# Side-chain substitutions in a minibinder for a WhiB family regulator

The starting design is a 63-residue minibinder modelled against a WhiB family transcriptional regulator from Kitasatospora. It lays two helices and their connecting loop against the target. All structures and outcomes here come from computation, not from experiment.

Target sequence, possibly one domain of the protein: MPTTNQPAAAGRHTRHQHSSPASHHSPTAETMRRPLLQAAIANGHCSLLSLPAEDPFEREKSETTESWHTRRQLTIQNICGGCPAAAACEELALRDRAYTGVRGGLTEEELRQRARKQAARLAAARKADNHLHDQDTQIRQAYRQLNRACAVNSDRYTASTPKRHAAVTTARSKLAHLQAARRTENGWGAQR

Starting design: MSKEEQDREIFLALRSLLKQVLQGKLEDFTAQDVLDEAEKYKDYPNFPNMIKELKEEIKKFKE

Predicted structure:
């Protein structure tokens, strides 16, 4: 039995309550890399409020479609309404293909529709996020190598050997090169 | 969405990212990386205030 027939009919005279989700379209969130989107969600109502034990964003297995649609509208109104992170939450849901339940103040059907309309953009965004993640992993490992080299150099020996000095210099140079590459590829410019 | 609402979303996201960096929760990033990311939004009306606020957060943390 299709659940969309009843919500569509009811949705017509409640259309005014749904106009708020349209304001969650933010070209700014679309340009953000995943770490910035996740940082934005930390300021969202979901992150700051005590949530009930039952997940307010997901349909329960025994829940009727009518009950879920009523309950999800309350979630959209009472939790997602006015949420400063709604656009970031939506964008992450689209990138993660998380189309079950309410995300970013949108219903499951609205999320799937937007995902279809923006499929090519989302694929490129996921690829860019994966690339940044790989760069960050390399930088993290280079930083740990530098820390290890510095710790060996701070041992009880105060005299620096050419080998210990070279290890610190090599680790420092590798980190600098990886950081410079990340700046260039992310459009941060060659500042200082 | 209005430019003012976008400015608010950008600022809140960047401030949250900066706070995580300063708390040592994101070892991959520096405070300068967050300021550099903010420069992508230099054409937004609130950019001067946003960059000032972000720099003030960095100064406050050092104290």
């Amino acid at each position: 039995m299709p659940t969309t027939n009843q919500p569509a009919a009811a949705g017509r005279h409640t259309r005014h309550q749904h106009s708020s989700p349209a304001s969650h379209h933010s070209p700014t969130a679309e340009t953000m890399r995943r770490p910035l989107l996740q940082a934005a969600i930390a300021n969202g109502h979901c992150s700051l409020l005590s949530l009930p034990a039952e997940d307010p964003f997901e349909r329960e297995k025994s829940e009727t479609t009518e009950s879920w649609h009523t309950r999800r509208q309350l979630t959209i109104q009472n939790i997602c309404g006015g949420c400063p992170a709604a656009a970031a939450c939506e964008e992450l849901a689209l990138r993660d293909r998380a189309y079950t339940g309410v995300r970013g103040g949108l219903t499951e059907e609205e999320l799937r529709q937007r995902a279809r309309k923006q499929a090519a953009r989302l694929a490129a965004a996921r690829k860019a996020d994966n690339h940044l993640h790989d760069q960050d992993t390399q930088i993290r490992q280079a930083y740990r190598q530098l820390n290890r080299a510095c710790a060996v150099n701070s041992d009880r020996y105060t005299a620096s050997t050419p080998k210990r000095h070279a290890a610190v210099t090599t680790a420092r140079s590798k980190l600098a090169h990886l950081q410079a590459a990340r700046r260039t590829e992310n459009g941060w410019g060659a500042q200082r | 969405m209005s430019k003012e609402e976008q400015d608010r979303e950008i600022f809140l996201a960047l401030r949250s990212l900066l706070k995580q960096v300063l708390q040592g929760k994101l070892e991959d990033f520096t405070a300068q990386d967050v300021l550099d990311e903010a420069e992508k939004y230099k054409d937004y009306p609130n950019f001067p205030n946003m960059i000032k606020e972000l720099k003030e957060e960095i100064k406050k943390f050092k104290e």

The binder's first helix rests Ala13, Leu14 and Leu17 on a nonpolar patch around target Leu36. Phe29 in the binder's loop touches target Pro35 and Trp188. On its second helix, Asp33 pairs with target Arg182 and Arg183, and Asp36 with the same Arg183.

Each candidate is built from and compared with the working design, the best so far. Substitutions are always in the binder.

## Met1→Glu/Leu14→Gln/Asp33→Val/Asp36→Ser

Met1 touches target Ser26, Leu14 sits on target Leu36, and both aspartates pair with target arginines. What follows from replacing all four?

Result: Predicted binding is reduced, and no reliable pose emerges. Losing a nonpolar contact and the acidic partners for the arginines could both contribute.

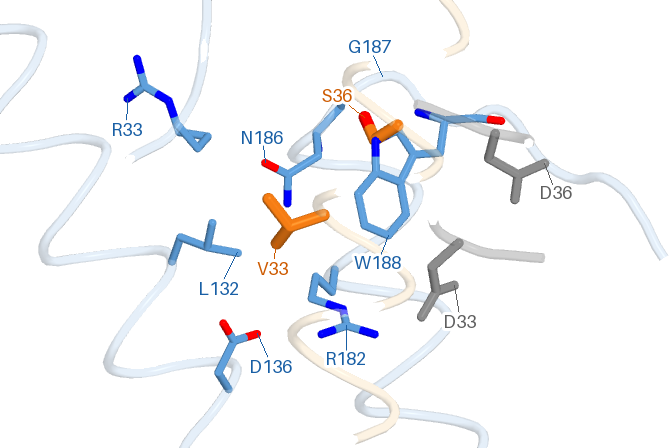
Asp33→Val/Asp36→Ser laid onto the earlier pose near target Arg182 and Trp188, with old side chains gray, new ones orange and target residues blue. In every panel, a dashed line is a polar contact in that particular model; the text goes by what most predictions agree on, which may be fewer bonds.

## Ile10→Val/Lys40→Arg/Tyr41→Phe

Ile10 and Tyr41 lie against target Thr28, while Lys40 hydrogen-bonds to the backbone of target Asn186. How do three conservative substitutions fare?

Result: The candidate outperforms the start in silico and becomes the working design. Val10 stays on target Thr28, and Phe41 moves to target Leu36. Arg40 hydrogen-bonds to target Asn186 and the Thr31 backbone, though it nears the like-charged target Arg33. Binder Gln6 also gains a hydrogen bond to target Thr28. The added polar contacts may help, but no single substitution can be credited.

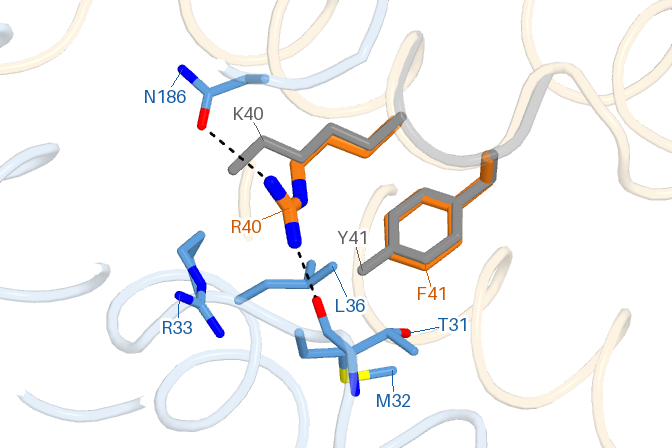
Lys40→Arg/Tyr41→Phe near target Thr31, Arg33, Leu36 and Asn186, with the old binder laid onto the new pose.

## Glu9→Arg/Leu12→Met/Asp33→Trp

In the first helix, Glu9 hydrogen-bonds to target Ser26, and Leu12 bonds through its backbone to target Asn43. In the second, Asp33 pairs with target Arg182. What do these bulkier replacements do?

Result: Predicted affinity falls. Arg9 turns to target Pro84, Met12 touches target Asn43, and Trp33 meets target Pro35, Leu132, Asp136 and Arg182. These contacts may not repay the lost salt bridge and earlier hydrogen bonds.

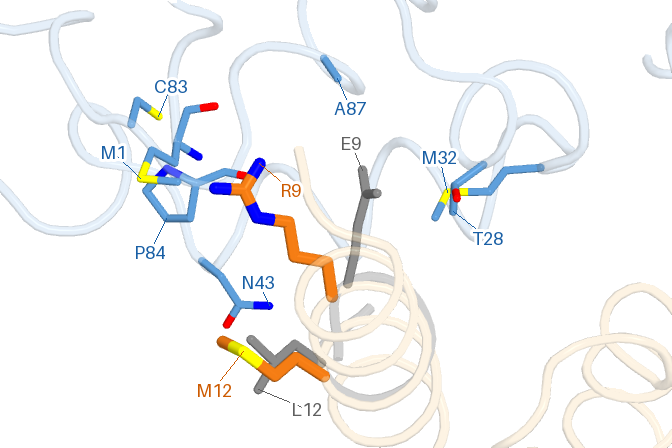
Glu9→Arg/Leu12→Met near target Thr28, Met32, Asn43 and Pro84.

## Gln6→Met/Ser16→Asn/Leu17→Val/Arg40→Gln

Gln6 hydrogen-bonds to target Thr28, Ser16 to the target Ala39 backbone, and Arg40 to target Thr31 and Asn186. Leu17 covers target Leu36 and Ala39. What happens when all four change?

Result: Predicted affinity falls steeply, leaving no dependable pose. Methionine cannot reproduce glutamine's hydrogen bonding, and valine has less reach than leucine, so several causes are plausible.

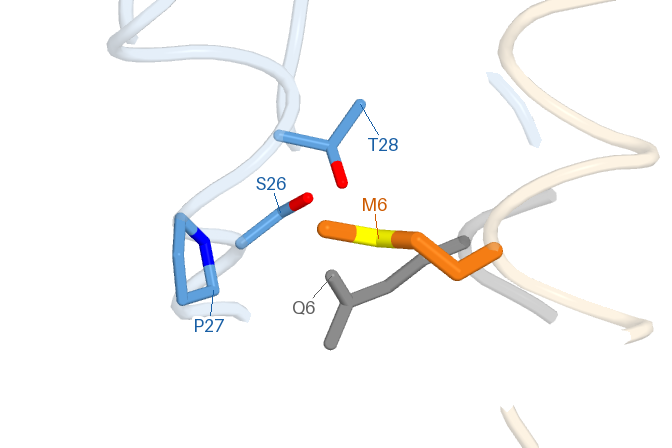
Gln6→Met laid onto the earlier pose beside target Ser26, Pro27 and Thr28.

## Glu9→Ala/Phe29→Ile/Arg40→Lys/Phe41→Tyr

Glu9 contacts target Ser26, Thr28 and Met32, and Phe29 rests on target Pro35. Arg40 bonds to target Thr31 and Asn186, and Phe41 touches target Leu36. What comes of shrinking the first two and reverting the others?

Result: Predicted binding is improved, and this becomes the working design. The pose shifts: Ile29 meets target Trp188, and binder Asp36 pairs with target Arg192. Ala9 has no lasting contact, Lys40 sits near target Arg33, and Tyr41 only grazes the surface. These contacts do not clearly explain the gain.

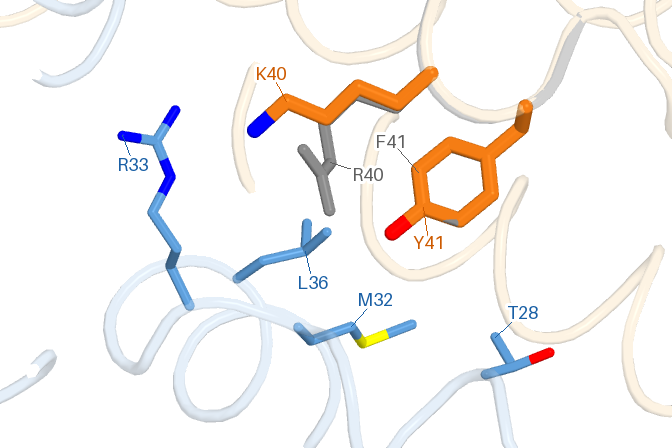
Arg40→Lys/Phe41→Tyr near target Thr28, Met32, Arg33 and Leu36, with the old binder laid onto the new pose.

## Leu14→Glu/Asp36→Glu/Glu37→Gln

Leu14 sits on target Leu36, Asp36 pairs with target Arg192, and Glu37 pairs with target Arg33 while touching target Trp188. How does redistributing the acidic groups turn out?

Result: The candidate underperforms badly in silico, with no trustworthy pose. Placing a charge against leucine is probably costly, and Gln37 cannot form a salt bridge.

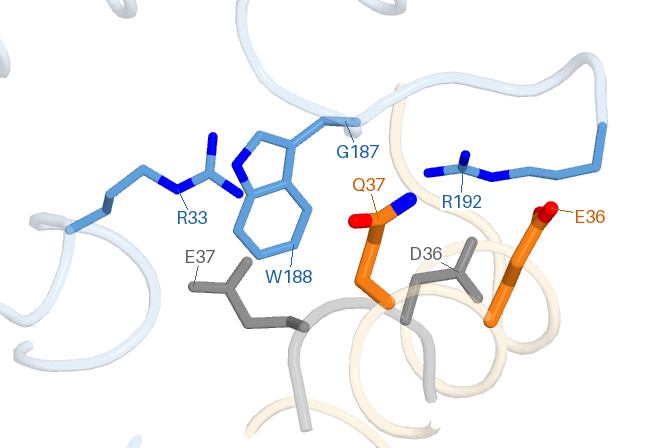
Asp36→Glu/Glu37→Gln laid onto the earlier pose near target Arg33, Trp188 and Arg192.

## Ile29→Trp

Ile29, in the connecting loop, rests on target Trp188. What does a large aromatic side chain do here?

Result: Predicted affinity rises sharply, making this the working design. Trp29 lies against target Pro35 and Trp188 and hydrogen-bonds to target Asp136. Binder Asp36 regains its salt bridge to target Arg183, and binder Glu37 hydrogen-bonds to target Trp188. The gain belongs to this lone substitution, probably because the indole ring offers both a broad nonpolar face and a hydrogen-bond donor.

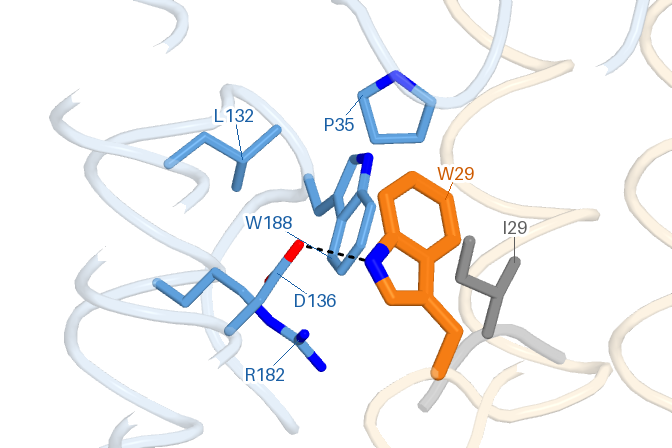
Ile29→Trp among target Pro35, Leu132, Asp136, Arg182 and Trp188.

## Leu14→Glu/Asp33→Thr/Glu37→Lys/Lys40→Val

Leu14 touches target Leu36, and Asp33 pairs with target Arg182 and Arg183. Glu37 bonds to target Trp188, and Lys40 to the target Asn186 backbone. What is the effect of altering the charge at each position?

Result: Predicted binding is greatly reduced, and the pose is unresolved. Likely liabilities include a charge on the nonpolar patch and the loss of acids facing an arginine-rich surface.

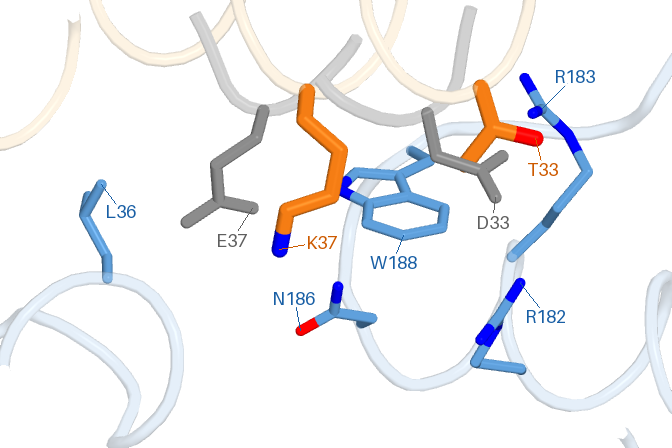
Asp33→Thr/Glu37→Lys laid onto the earlier pose near target Arg182, Arg183 and Trp188.

## Leu17→Phe/Gln20→Trp/Tyr44→Leu

Leu17 covers target Leu36 and Ala39, Gln20 only brushes target Ala39, and Tyr44 hydrogen-bonds to target Thr28. How does a more hydrophobic set compare?

Result: It underperforms in silico. Phe17 adds contact with target Pro35, and Trp20 lies on target Gln38 and Ala39. However, Leu44 makes no steady contact, and binder Met1 and Gln6 lose hydrogen bonds to target His25 and Thr28. Those losses may outweigh the extra packing.

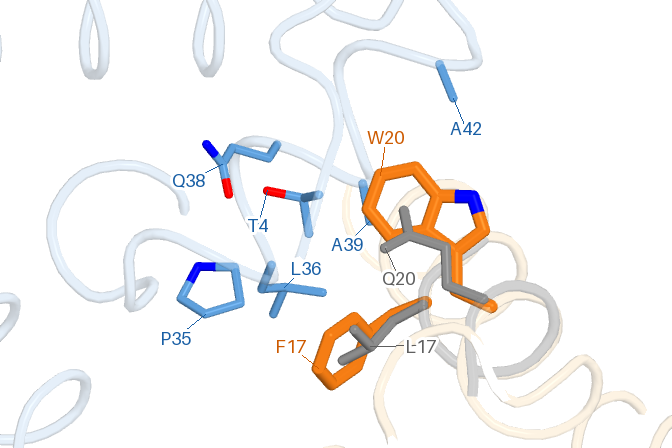
Leu17→Phe/Gln20→Trp near target Pro35, Leu36, Gln38 and Ala39.

## Leu12→Val/Glu27→Leu/Asp33→Thr

Leu12 contacts target Asn43. Glu27, in the loop, pairs with target Arg144, and Asp33 with target Arg182 and Arg183. What do a shorter side chain and two neutral ones bring?

Result: There is a large fall in predicted affinity. Val12 still touches target Asn43 but loses the backbone hydrogen bond, Leu27 has no lasting partner, and Thr33 keeps only target Trp188. The missing salt bridges are a likely cause.

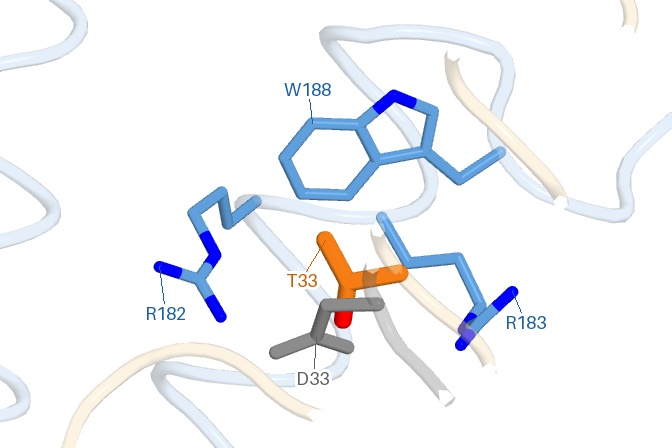
Asp33→Thr beside target Arg182, Arg183 and Trp188.

## Val10→Leu/Ala13→Ser/Asp33→Pro

Val10 lightly touches target Thr28 and Met32, Ala13 nestles against target Leu36 and Ala40, and Asp33 pairs with target Arg182 and Arg183. What happens with these replacements within the helices?

Result: The candidate underperforms by a wide margin in silico and has no convincing pose. Proline removes the charge and may distort the second helix, while serine brings a hydroxyl to a nonpolar spot.

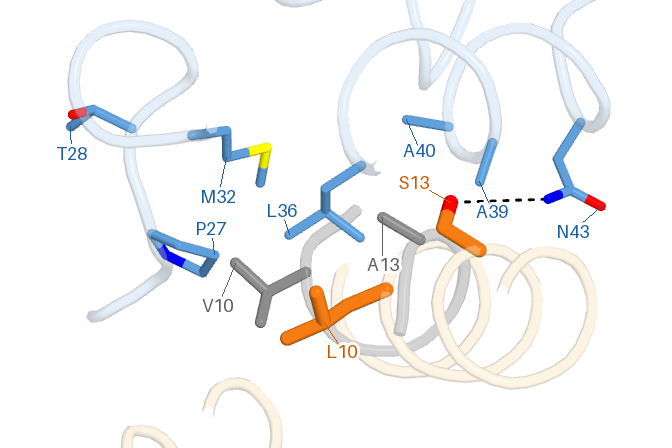
Val10→Leu/Ala13→Ser near target Thr28, Met32, Leu36 and Ala40.

## Met1→Phe/Gln6→Asp/Ala13→Glu/Asp36→Asn

Met1 makes backbone hydrogen bonds with target Ser23 and His25, and Gln6 bonds to target Thr28. Ala13 faces target Leu36 and Ala40, and Asp36 pairs with target Arg183. How does this combination fare?

Result: Predicted binding is strongly reduced, with no reliable placement. Glutamate is probably too large and charged for position 13, though the other substitutions may share the cost.

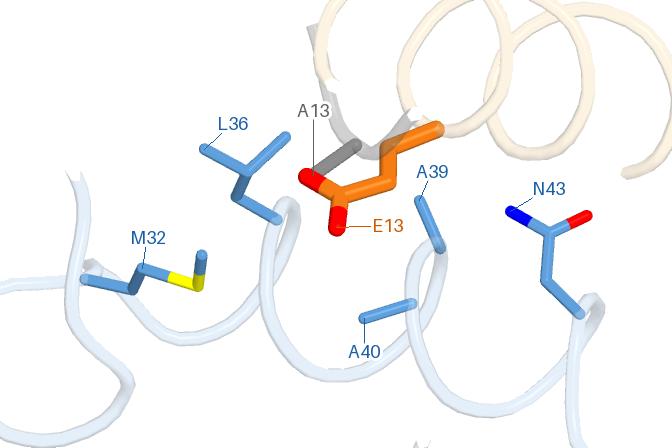
Ala13→Glu among target Met32, Leu36, Ala39, Ala40 and Asn43.

## Gln20→Phe

Gln20, on the first helix, makes only glancing contact with target Ala39. What difference does an aromatic ring make?

Result: Predicted binding is essentially unchanged, and the working design keeps Gln20. Phe20 settles on target Ala39, while binder Ser16 moves its hydrogen bond from that residue's backbone to target Asn43. Packing at this edge apparently adds little.

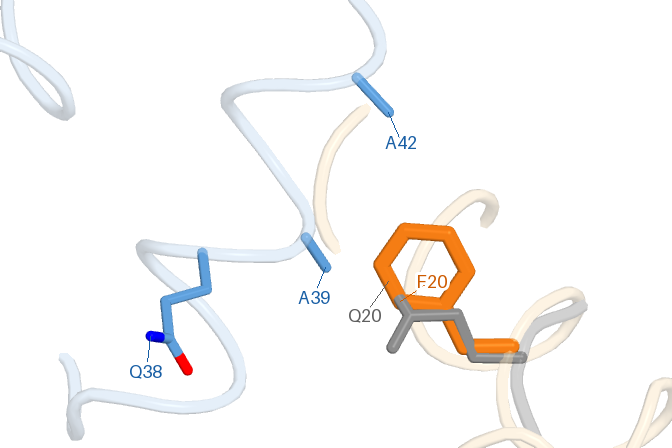
Gln20→Phe beside target Gln38, Ala39 and Ala42.

## Ser16→Ala/Asp28→Ser/Trp29→Met

Ser16 bonds to the target Ala39 backbone. Asp28 pairs with target Arg140 but lies near the like-charged target Asp136. Trp29 contacts target Pro35, Asp136 and Trp188. What do smaller side chains do?

Result: Predicted affinity falls. Ala16 keeps its packing without the hydrogen bond, and Ser28 sheds both the repulsion and the salt bridge. Met29 retains only target Trp188, much as isoleucine did, which fits a preference for tryptophan.

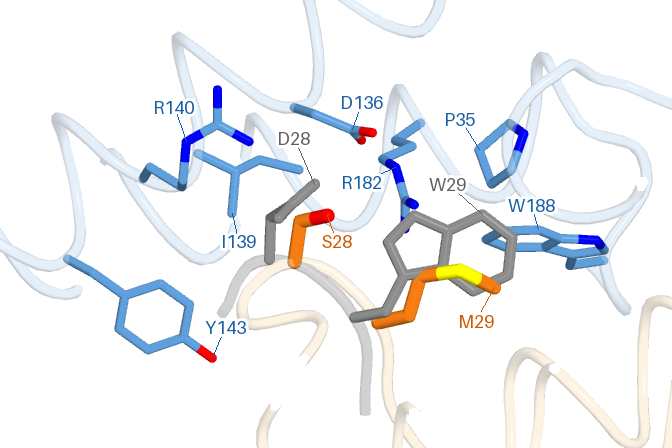
Asp28→Ser/Trp29→Met near target Pro35, Asp136, Arg140 and Trp188.

## Leu12→Ile/Ala13→Asp/Glu37→Gln

Leu12 contacts target Asn43, Ala13 sits against target Leu36 and Ala40, and Glu37 bonds to target Trp188. What follows from an isomer swap, an added acid and a neutralized one?

Result: Predicted affinity falls a long way, and the pose is uncertain. As with glutamate, a charge at position 13 probably clashes with the nonpolar surroundings, although its effect is not isolated.

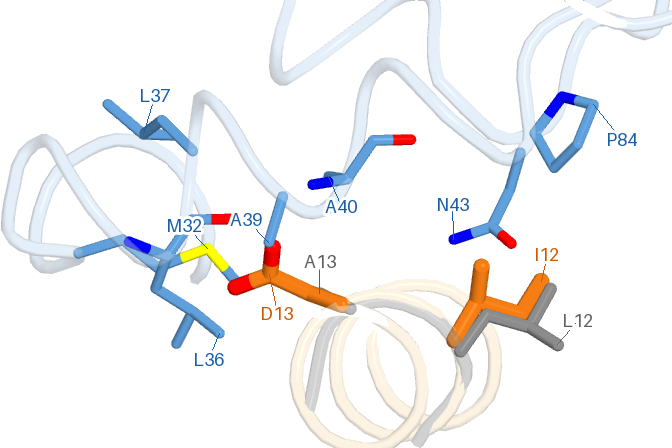
Leu12→Ile/Ala13→Asp laid onto the earlier pose near target Leu36, Ala40, Asn43 and Pro84.

## Ala13→Gly/Lys40→Leu/Tyr44→Leu

Ala13 touches target Leu36 and Ala40, Lys40 bonds to the target Asn186 backbone, and Tyr44 bonds to target Thr28. What happens without the methyl, amine and hydroxyl groups?

Result: The candidate underperforms in silico. Gly13 and Leu40 hardly reach the target, and Leu44 touches target Thr28 without a hydrogen bond. Binder Met1 and Gln6 also lose hydrogen bonds. Looser packing and weaker polar anchoring probably both contribute.

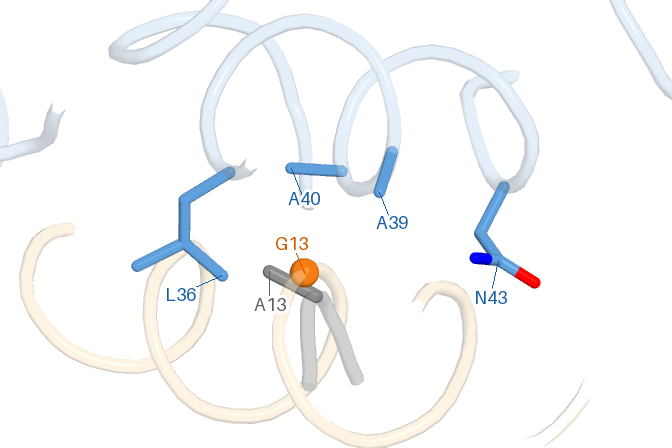
Ala13→Gly beside target Leu36, Ala39, Ala40 and Asn43.

## What this target wants from a binder

The best design is the Ile29→Trp candidate, which differs from the start by Glu9→Ala/Ile10→Val/Phe29→Trp. It far outperforms the start in silico, and its interface is confidently predicted.

Final design: MSKEEQDRAVFLALRSLLKQVLQGKLEDWTAQDVLDEAEKYKDYPNFPNMIKELKEEIKKFKE

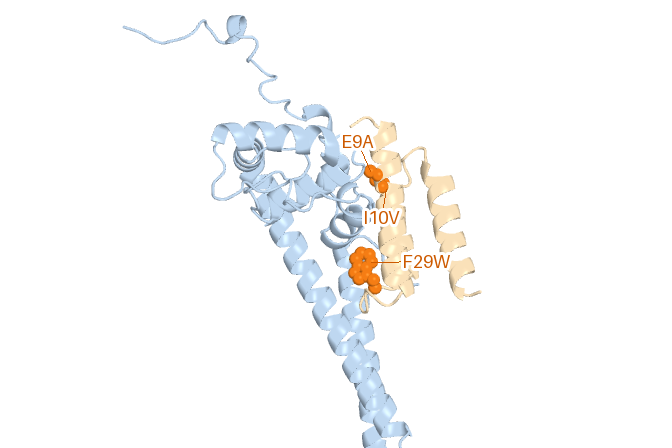
The final complex, with the target pale blue, the binder pale orange and side chains that differ from the start as orange spheres.

The predictions most clearly favor tryptophan at binder position 29, packing on target Pro35 and Trp188 and hydrogen-bonding to target Asp136. The other preferences are less certain, because they rest on combined substitutions.

Around target Leu36, Ala39 and Ala40, the predictions favor a small nonpolar residue, alanine, at binder position 13 and leucines at 14 and 17. They favor acids at binder positions 27, 28, 33 and 36, facing target Arg144, Arg140, Arg182 and Arg183, with binder Glu37 against target Trp188. Binder Gln6 and Tyr44 supply hydrogen bonds to target Thr28, while lysine or arginine at binder position 40 can reach target Asn186.

The predictions argue against polar or charged side chains at binder positions 13 and 14, glycine at 13, and any of the tested replacements for binder Asp33. Extra aromatic bulk at binder position 20 brings no predicted benefit.